Fitting an antibody around a tryptophan on DRN28_04125

A tryptophan sits on a loop of the archaeal UPF0235 protein DRN28_04125, between a proline and an arginine. The starting antibody Fv holds its ring between the heavy and light variable domains.

The target sequence: MGRVEVVVKPSGKRSAVTGYDPWRGAFRVEVRAPPVKGRANSEVEEILAELLLVRRASVRVVGGATSRHKVVEVEGLSDEEISSRLKRACGEY

The starting Fv: VH: DVKLQESGGGLVQPGGSLKLSCAASGFTFSDFTMSWVRQTPEKRLEWVAYITRVRGEKYYPDTVKGRFTISRDNAKNTLYLQMNSLKEDTAMYYCARLPSMLTGEYESEVWGAGTTVTVSS VL: DIQMTQSPSSLSASLGGKVTITCKASQDIDDSLAWYQHKPGKGPRLLIHYADDLDPGIPSRFSGSGSGRDYSFSISNLEPEDIATYYCLQYRKGVTFGGGTKLEIK

Co-folded model of the target and the binder:
Amino acid sequence: MGRVEVVVKPSGKRSAVTGYDPWRGAFRVEVRAPPVKGRANSEVEEILAELLLVRRASVRVVGGATSRHKVVEVEGLSDEEISSRLKRACGEY
Amino acid sequence: DVKLQESGGGLVQPGGSLKLSCAASGFTFSDFTMSWVRQTPEKRLEWVAYITRVRGEKYYPDTVKGRFTISRDNAKNTLYLQMNSLKEDTAMYYCARLPSMLTGEYESEVWGAGTTVTVSS
Amino acid sequence: DIQMTQSPSSLSASLGGKVTITCKASQDIDDSLAWYQHKPGKGPRLLIHYADDLDPGIPSRFSGSGSGRDYSFSISNLEPEDIATYYCLQYRKGVTFGGGTKLEIK
Repeated sequence: MGRVEVVVKPSGKRSAVTGYDPWRGAFRVEVRAPPVKGRANSEVEEILAELLLVRRASVRVVGGATSRHKVVEVEGLSDEEISSRLKRACGEY
Repeated sequence: DVKLQESGGGLVQPGGSLKLSCAASGFTFSDFTMSWVRQTPEKRLEWVAYITRVRGEKYYPDTVKGRFTISRDNAKNTLYLQMNSLKEDTAMYYCARLPSMLTGEYESEVWGAGTTVTVSS
Repeated sequence: DIQMTQSPSSLSASLGGKVTITCKASQDIDDSLAWYQHKPGKGPRLLIHYADDLDPGIPSRFSGSGSGRDYSFSISNLEPEDIATYYCLQYRKGVTFGGGTKLEIK
């Protein structure tokens, strides 16, 4: 089980990982969903599952459910694997 | 009590070297990205380096790249800054723990009180 | 590198009053902006991050706003403990502090 921190921009124009904020140690995730509990979290989980090439059921928001700062848990990947794949996906090499 | 204590500052000649230490206590050191930030005599704040918790990746601005090395010893709960080829580097150097949500709870940003480095002939 | 232009460089204000400080980035930083308080003999203190998100434990009389390249920070109901230098910081690409604003109480 690996974990990654994200910061979420709700009500956005796209559904994507848009960058990495090194000073916050978090990936930026833009979601189309409004800042309504549960909707933004589901979209974050979907985005990450797609980018990490894992099952949707393997990805869960486990902290910050009502906060723009969230921690996400991913089955089958280490912290290092998650970070590496997301950095490649958003061009932060 | 979360605490960061910098040490190793002092007077050094141009072209010289100095190694700063930051002792951490009251938290799980290995869970945090750590940073060095300096305040110049002109009261400007400048980021100097950070080292990630994931893979220990090190980042520097161009002003110190190639001259400074950030490192961490997780077993000793200590952050380091090796400074070589010192020149216009006189400043108060601060150690910082960057914030984290990794445990599921928000862990705030923490700073030390700083250690002074003076580069003078 | 992204440059941060912070204004004014110094301010003088009365207790109970309100002050506003601005930062302008050289390019769009998409709300990746923090505000710090710095007092002599101590390390900087995070007040606000992501432009308007107040750090836990910071009084609500501190506030931030803005988007794109243009950001503002305000302190209302000024207290003696607010005497400090305030800095913006961008973290969208690298890390860059603004030049600082020294706040004095008259």

Every structure and binding effect described here is computed, and none is measured. Numbering runs sequentially along each chain. Antibody residues are labelled heavy or light, and unlabelled residues belong to the target.

The tryptophan is W23. Beside it, heavy CDR-H3 meets the strand carrying R3 and E5, heavy CDR-H2 reaches the helix running through D79 and K87, and the light chain faces K9, R24, R28 and R68. Each variant is compared with the parent, the best design up to that point.

We begin with heavy V54N, heavy M101Y and light H49E. The valine lies against D79 and E80, the methionine touches H69 and bonds to E5 through its backbone, and the histidine hydrogen-bonds to R24 and H69. Predicted affinity is essentially unchanged, so the parent stays. The asparagine loses touch with the target, the tyrosine covers G64, H69 and V71, and the glutamate forms a salt bridge with R24. Gains and losses may cancel.

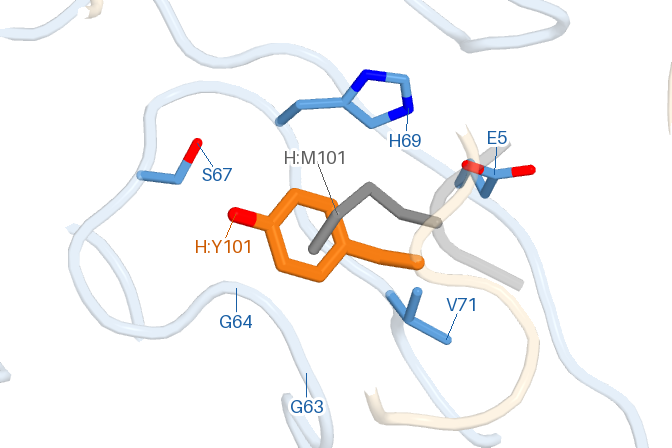
Heavy M101Y near E5, H69 and V71, with the old side chain gray, the new one orange and the target's residues blue. In every panel, a dashed line is a polar contact in that particular model; some don't hold up in repeat predictions, and the text doesn't count them.

Heavy L98M and light L89R alter residues lining W23, while light D53K replaces a hydrogen-bond partner of H69. The combination is predicted to weaken binding sharply. The methionine and arginine still touch W23, the lysine only grazes R68, and light D30 loses its bonds to R28. Adding positive charge beside a tryptophan pocket and an arginine-rich surface is a plausible cause.

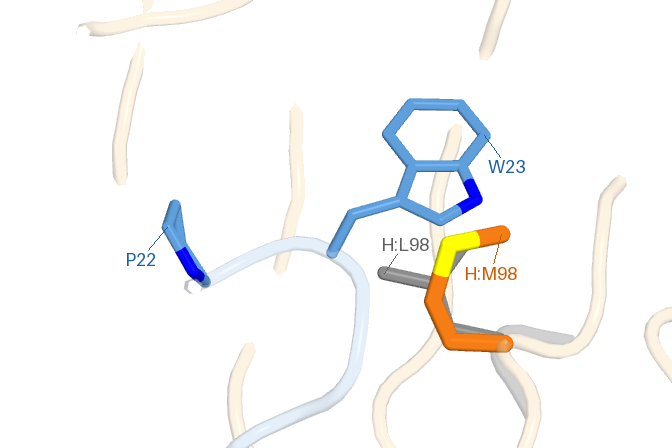
Heavy L98M beside P22 and W23.

Next, heavy R55D changes an arginine resting against E80, and heavy M101T shortens the methionine at E5 and H69. This is a predicted gain, and the variant becomes the parent. The aspartate makes a salt bridge with K87, and the threonine keeps the backbone bond to E5 while giving up H69. The new charge pair may explain the gain, though neither substitution is tested alone.

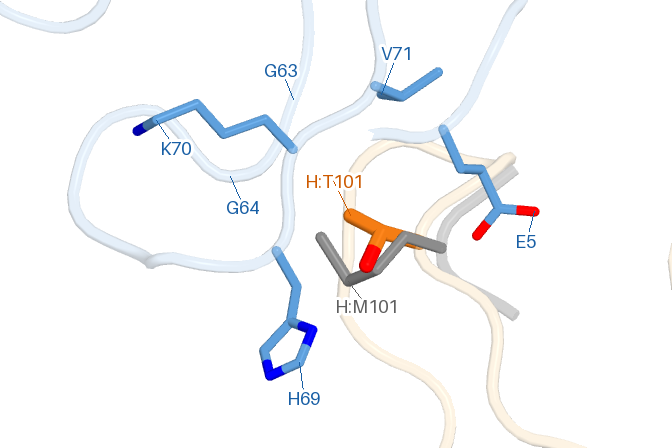
Heavy M101T with E5, H69 and V71 nearby.

Heavy D55F replaces that partner of K87, and light D53E lengthens the aspartate bonded to H69. Predicted affinity decreases. The phenylalanine lies against E80 and S84, and the glutamate bonds to S67 instead. Light Y50 also loses its hydrogen bond to D21, so the cost could arise on either chain.

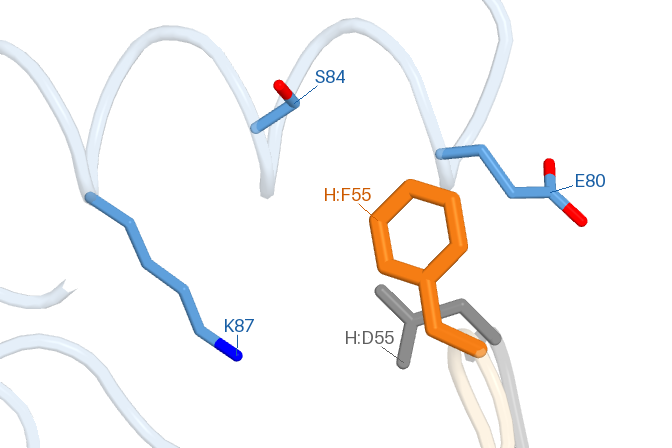
Heavy D55F beside E80, S84 and K87.

Heavy Y50F takes the hydroxyl off a ring touching P22 and W23, heavy L102A trims a leucine against R3, and light S32I replaces a serine bonded to D21 and R28. The result is a large predicted loss. The phenylalanine keeps its contacts, but the alanine retains only the backbone bond to R3, and the isoleucine merely leans on R28. Lost packing and lost hydrogen bonds probably both contribute.

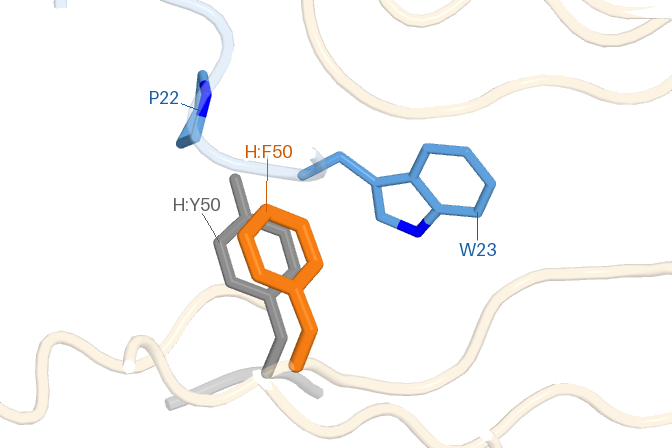
Heavy Y50F next to P22 and W23.

Heavy Y106K changes a residue with no regular target partner, and light S32N puts an amide in place of the serine at D21 and R28. Together they are expected to hurt considerably. The lysine brushes S67, and the asparagine fails to recreate the serine's bonds. Since both larger replacements at light 32 appear in poor variants, space there may be tight.

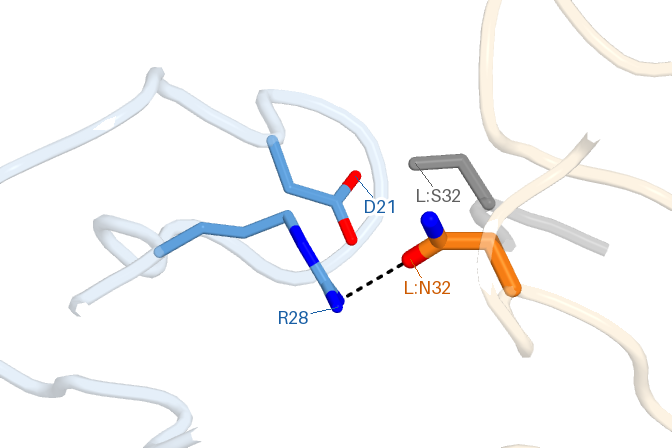
Light S32N with D21 and R28.

The following variant combines heavy T103W, heavy E109Q and light Y50D. The threonine skims R3, the glutamate pairs with R24, and the tyrosine contacts V7, R24 and H69 while bonding to D21. This is predicted to diminish binding. The tryptophan settles against R3, the glutamine drops the R24 salt bridge, and the aspartate forms its own, plus a bond to H69. Those polar links may not replace the broad surface of a ring.

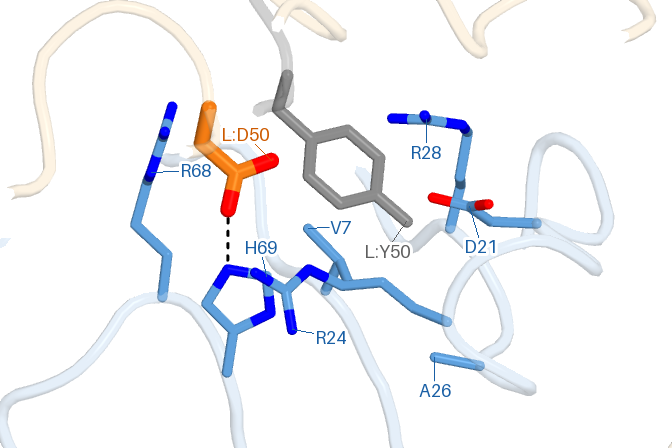
Light Y50D among V7, D21, R24 and H69.

Heavy T33V changes a threonine at the edge of P22, heavy Y106M replaces the unengaged tyrosine, and light D53E again extends the aspartate at H69. Predicted affinity increases, and all three carry forward. The valine lightly touches the loop from P22 to G25, the methionine meets H69, and the glutamate bonds to S67 and the R68 backbone. Elsewhere, heavy T101 adds a side-chain bond to E5 and light D31 pairs with R68, while heavy E109 loses its bridge to R24. A better fit around S67 to H69 seems likely, but light D53E also appeared in a predicted loss, so its partners matter.

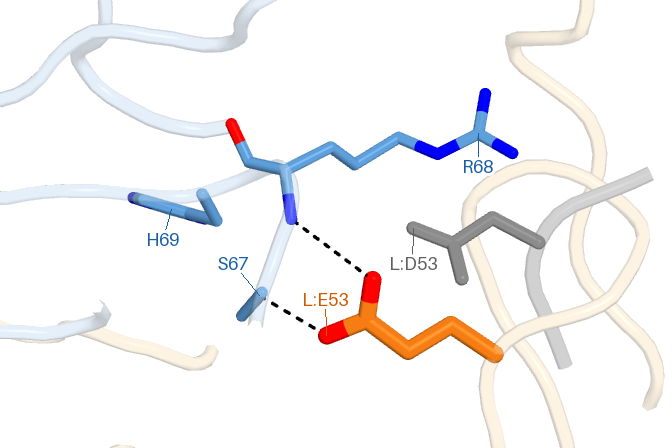
Light D53E beside S67, R68 and H69.

Then come heavy S35A, at a serine touching W23, heavy Y50D, at the ring over P22 and W23, and heavy D55F, again replacing the partner of K87. The set is predicted to strengthen binding and becomes the parent. The alanine and aspartate both contact W23, the phenylalanine spreads over E80, S83 and S84, and light E53 gains a salt bridge with R68. Smaller residues may let W23 seat differently, suiting the phenylalanine better than before, although the contacts do not establish this.

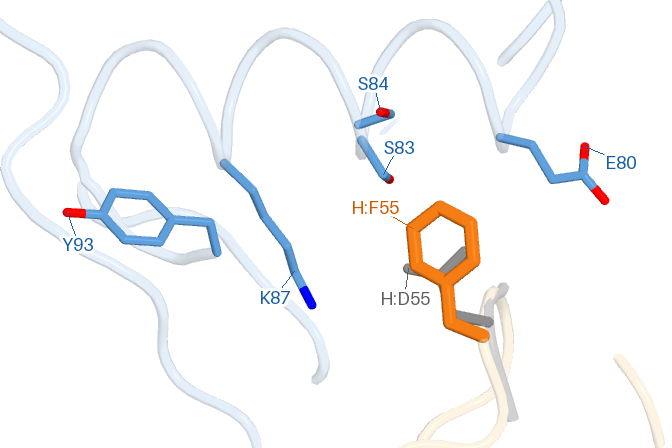
Heavy D55F along E80, S83, S84 and K87.

Heavy V33T restores threonine at the fringe of the W23 loop. With it come heavy R53K, at an arginine bonded to D79 and the R3 backbone, and light E53W, at the glutamate holding S67 and R68. Predicted affinity falls steeply. The threonine grazes only P22, the lysine switches to E5, and the tryptophan covers S67 to H69 without the glutamate's bonds. Specific polar links on both sides of the site are probably missed.

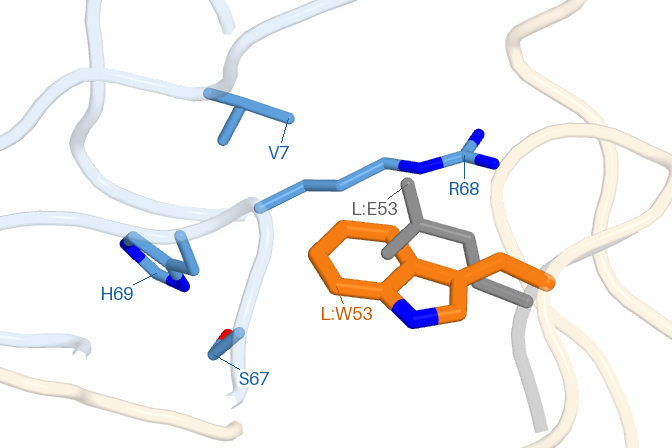
Light E53W near S67, R68 and H69, with the old binder laid onto the new pose.

Heavy S100P replaces a serine bonded to E5, light D30N neutralizes the salt-bridge partner of K9, and light Y50S shrinks the ring contacting V7, R24, R68 and H69. A large predicted loss follows. The asparagine still hydrogen-bonds to K9, but the new serine reaches only R68. The proline cannot donate a hydrogen bond, and neighbouring heavy T101 loses its backbone bond to E5, suggesting that the loop is disturbed too.

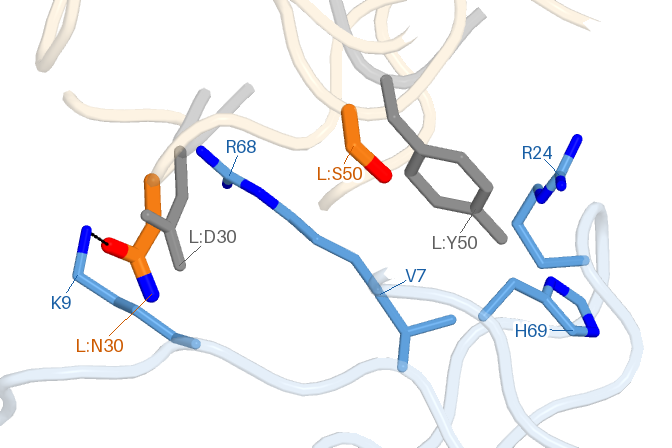
Light Y50S and light D30N with V7, K9, R24, R68 and H69.

Heavy V33G removes the side chain skirting P22 to G25, and heavy E109K reverses a charge that now only brushes R24. This pair is predicted to weaken binding greatly, but the complex cannot be modelled reliably, so its contacts are unknown. Repulsion from R24 or a looser CDR-H1 are possible reasons.

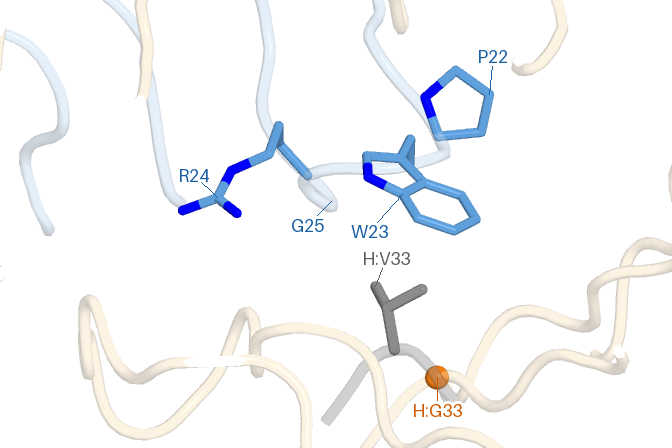
Heavy V33G and the loop of P22, W23, R24 and G25.

Heavy D50Y returns tyrosine to a position touching W23, while heavy T101I replaces the threonine that touches H69 and bonds to E5 through backbone and side chain. The change is expected to hurt. The tyrosine regains P22, but heavy W47 loses W23. The isoleucine keeps the backbone bond and adds contacts with K70 and V71, which may not repay the missing hydroxyl.

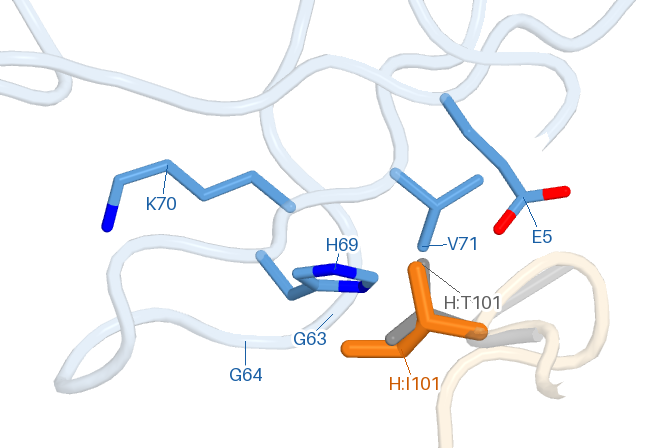
Heavy T101I among E5, H69, K70 and V71.

Another variant joins heavy G104N, light D31W and light Y91Q. The glycine lies loosely by R3, V62 to G64 and V71, the aspartate pairs with R68, and the tyrosine flanks W23 and R24. Predicted affinity decreases substantially. The asparagine makes only faint contact and the tryptophan finds no lasting partner, while the glutamine gains bonds to D21, R24 and R28. These apparently cannot offset losing a salt bridge, an aromatic wall and glycine's flexibility, though the blame cannot be divided.

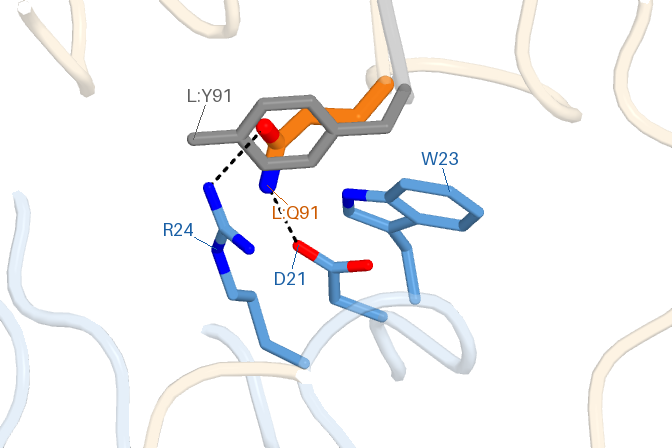
Light Y91Q beside D21, W23 and R24.

Heavy T101F puts a ring where threonine meets E5 and H69, and light E53D shortens the glutamate bonded to S67 and R68. The outcome is a predicted loss. The phenylalanine covers G64, S67, H69 and V71, but heavy S100 loses E5 and heavy M106 loses H69. The aspartate scarcely reaches S67 or R68, suggesting that length matters as well as charge.

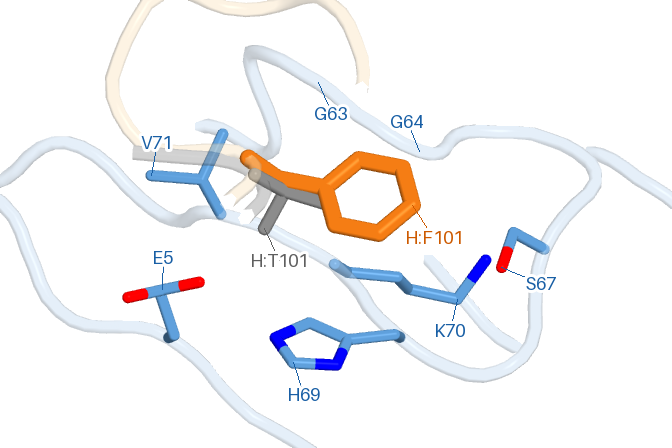
Heavy T101F near E5, G64, S67, H69 and V71.

Heavy R53Y and heavy E57W replace the salt-bridge partners of D79 and K87, and light Y50H changes the ring at V7, R24, R68 and H69. They are predicted to diminish binding. The tyrosine bonds to E5, the tryptophan lies against Y20 and K87, and the histidine keeps only V7 and R24. The helix probably prefers its charged partners, and the smaller ring may add to the cost.

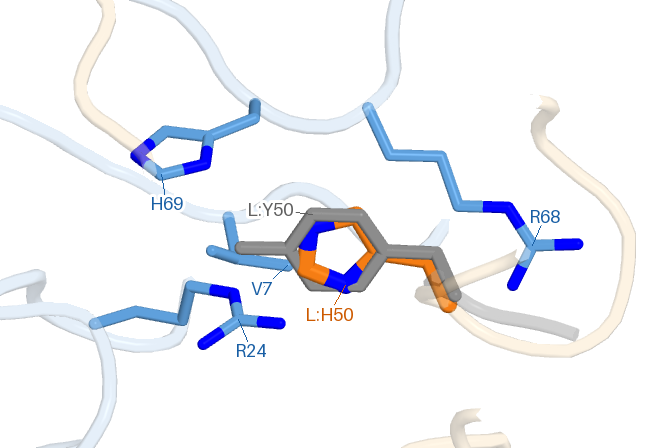
Light Y50H with V7, R24, R68 and H69.

Heavy E57L also replaces the partner of K87, while heavy S100Q and heavy T101V change the residues hydrogen-bonded to E5. Predicted affinity decreases. The leucine only brushes K87, the glutamine touches E5 without bonding, and the valine contacts G63, G64, H69 and V71. Heavy L102 also loses its backbone bond to R3. Valine is nearly threonine's shape, so the missing hydroxyl is a suspect, alongside the other lost bonds.

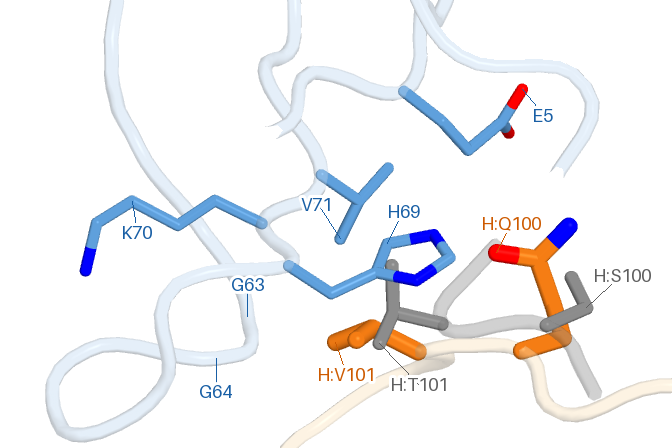
Heavy T101V and heavy S100Q near E5, G63, G64, H69 and V71.

The best design overall is the parent formed by heavy S35A, Y50D and D55F. Relative to the start it carries heavy T33V, S35A, Y50D, R55F, M101T and Y106M, plus light D53E. It shows a large predicted gain, and its interface is modelled with confidence.

Its sequence: VH: DVKLQESGGGLVQPGGSLKLSCAASGFTFSDFVMAWVRQTPEKRLEWVADITRVFGEKYYPDTVKGRFTISRDNAKNTLYLQMNSLKEDTAMYYCARLPSTLTGEMESEVWGAGTTVTVSS VL: DIQMTQSPSSLSASLGGKVTITCKASQDIDDSLAWYQHKPGKGPRLLIHYADELDPGIPSRFSGSGSGRDYSFSISNLEPEDIATYYCLQYRKGVTFGGGTKLEIK

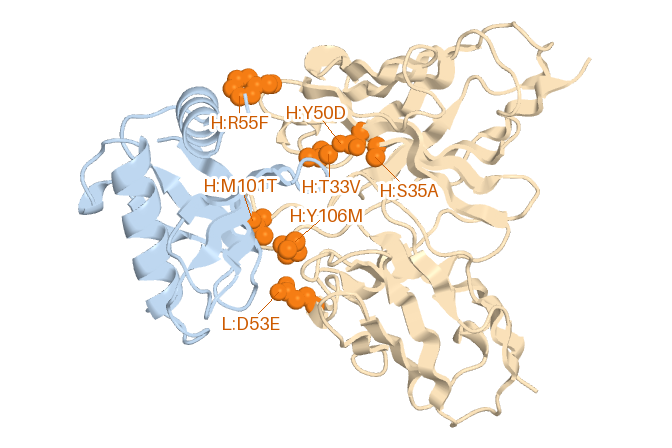
The final complex, with the target pale blue, the binder pale orange and the side chains that differ from the start as orange spheres.

The predictions favor a mostly nonpolar pocket for W23, lined by heavy A35, W47 and L98 and light Y91 and V95, with room for aspartate at heavy 50. Along R3 and E5 they favor backbone bonds from heavy CDR-H3, small hydroxyl side chains at heavy 100 and 101, and leucine at heavy 102. The helix suits heavy R53 opposite D79, heavy E57 opposite K87 and, in this setting, phenylalanine at heavy 55. The basic face suits acids at light 30 and 31, the reach of glutamate at light 53, a small serine at light 32 and a full tyrosine ring at light 50.

Because substitutions came in groups, these preferences are inferences. The predictions argue against new positive charge near W23, R24 or R68, against shrinking light Y50, and against trading the polar partners of E5, R68 or D79 for bulk.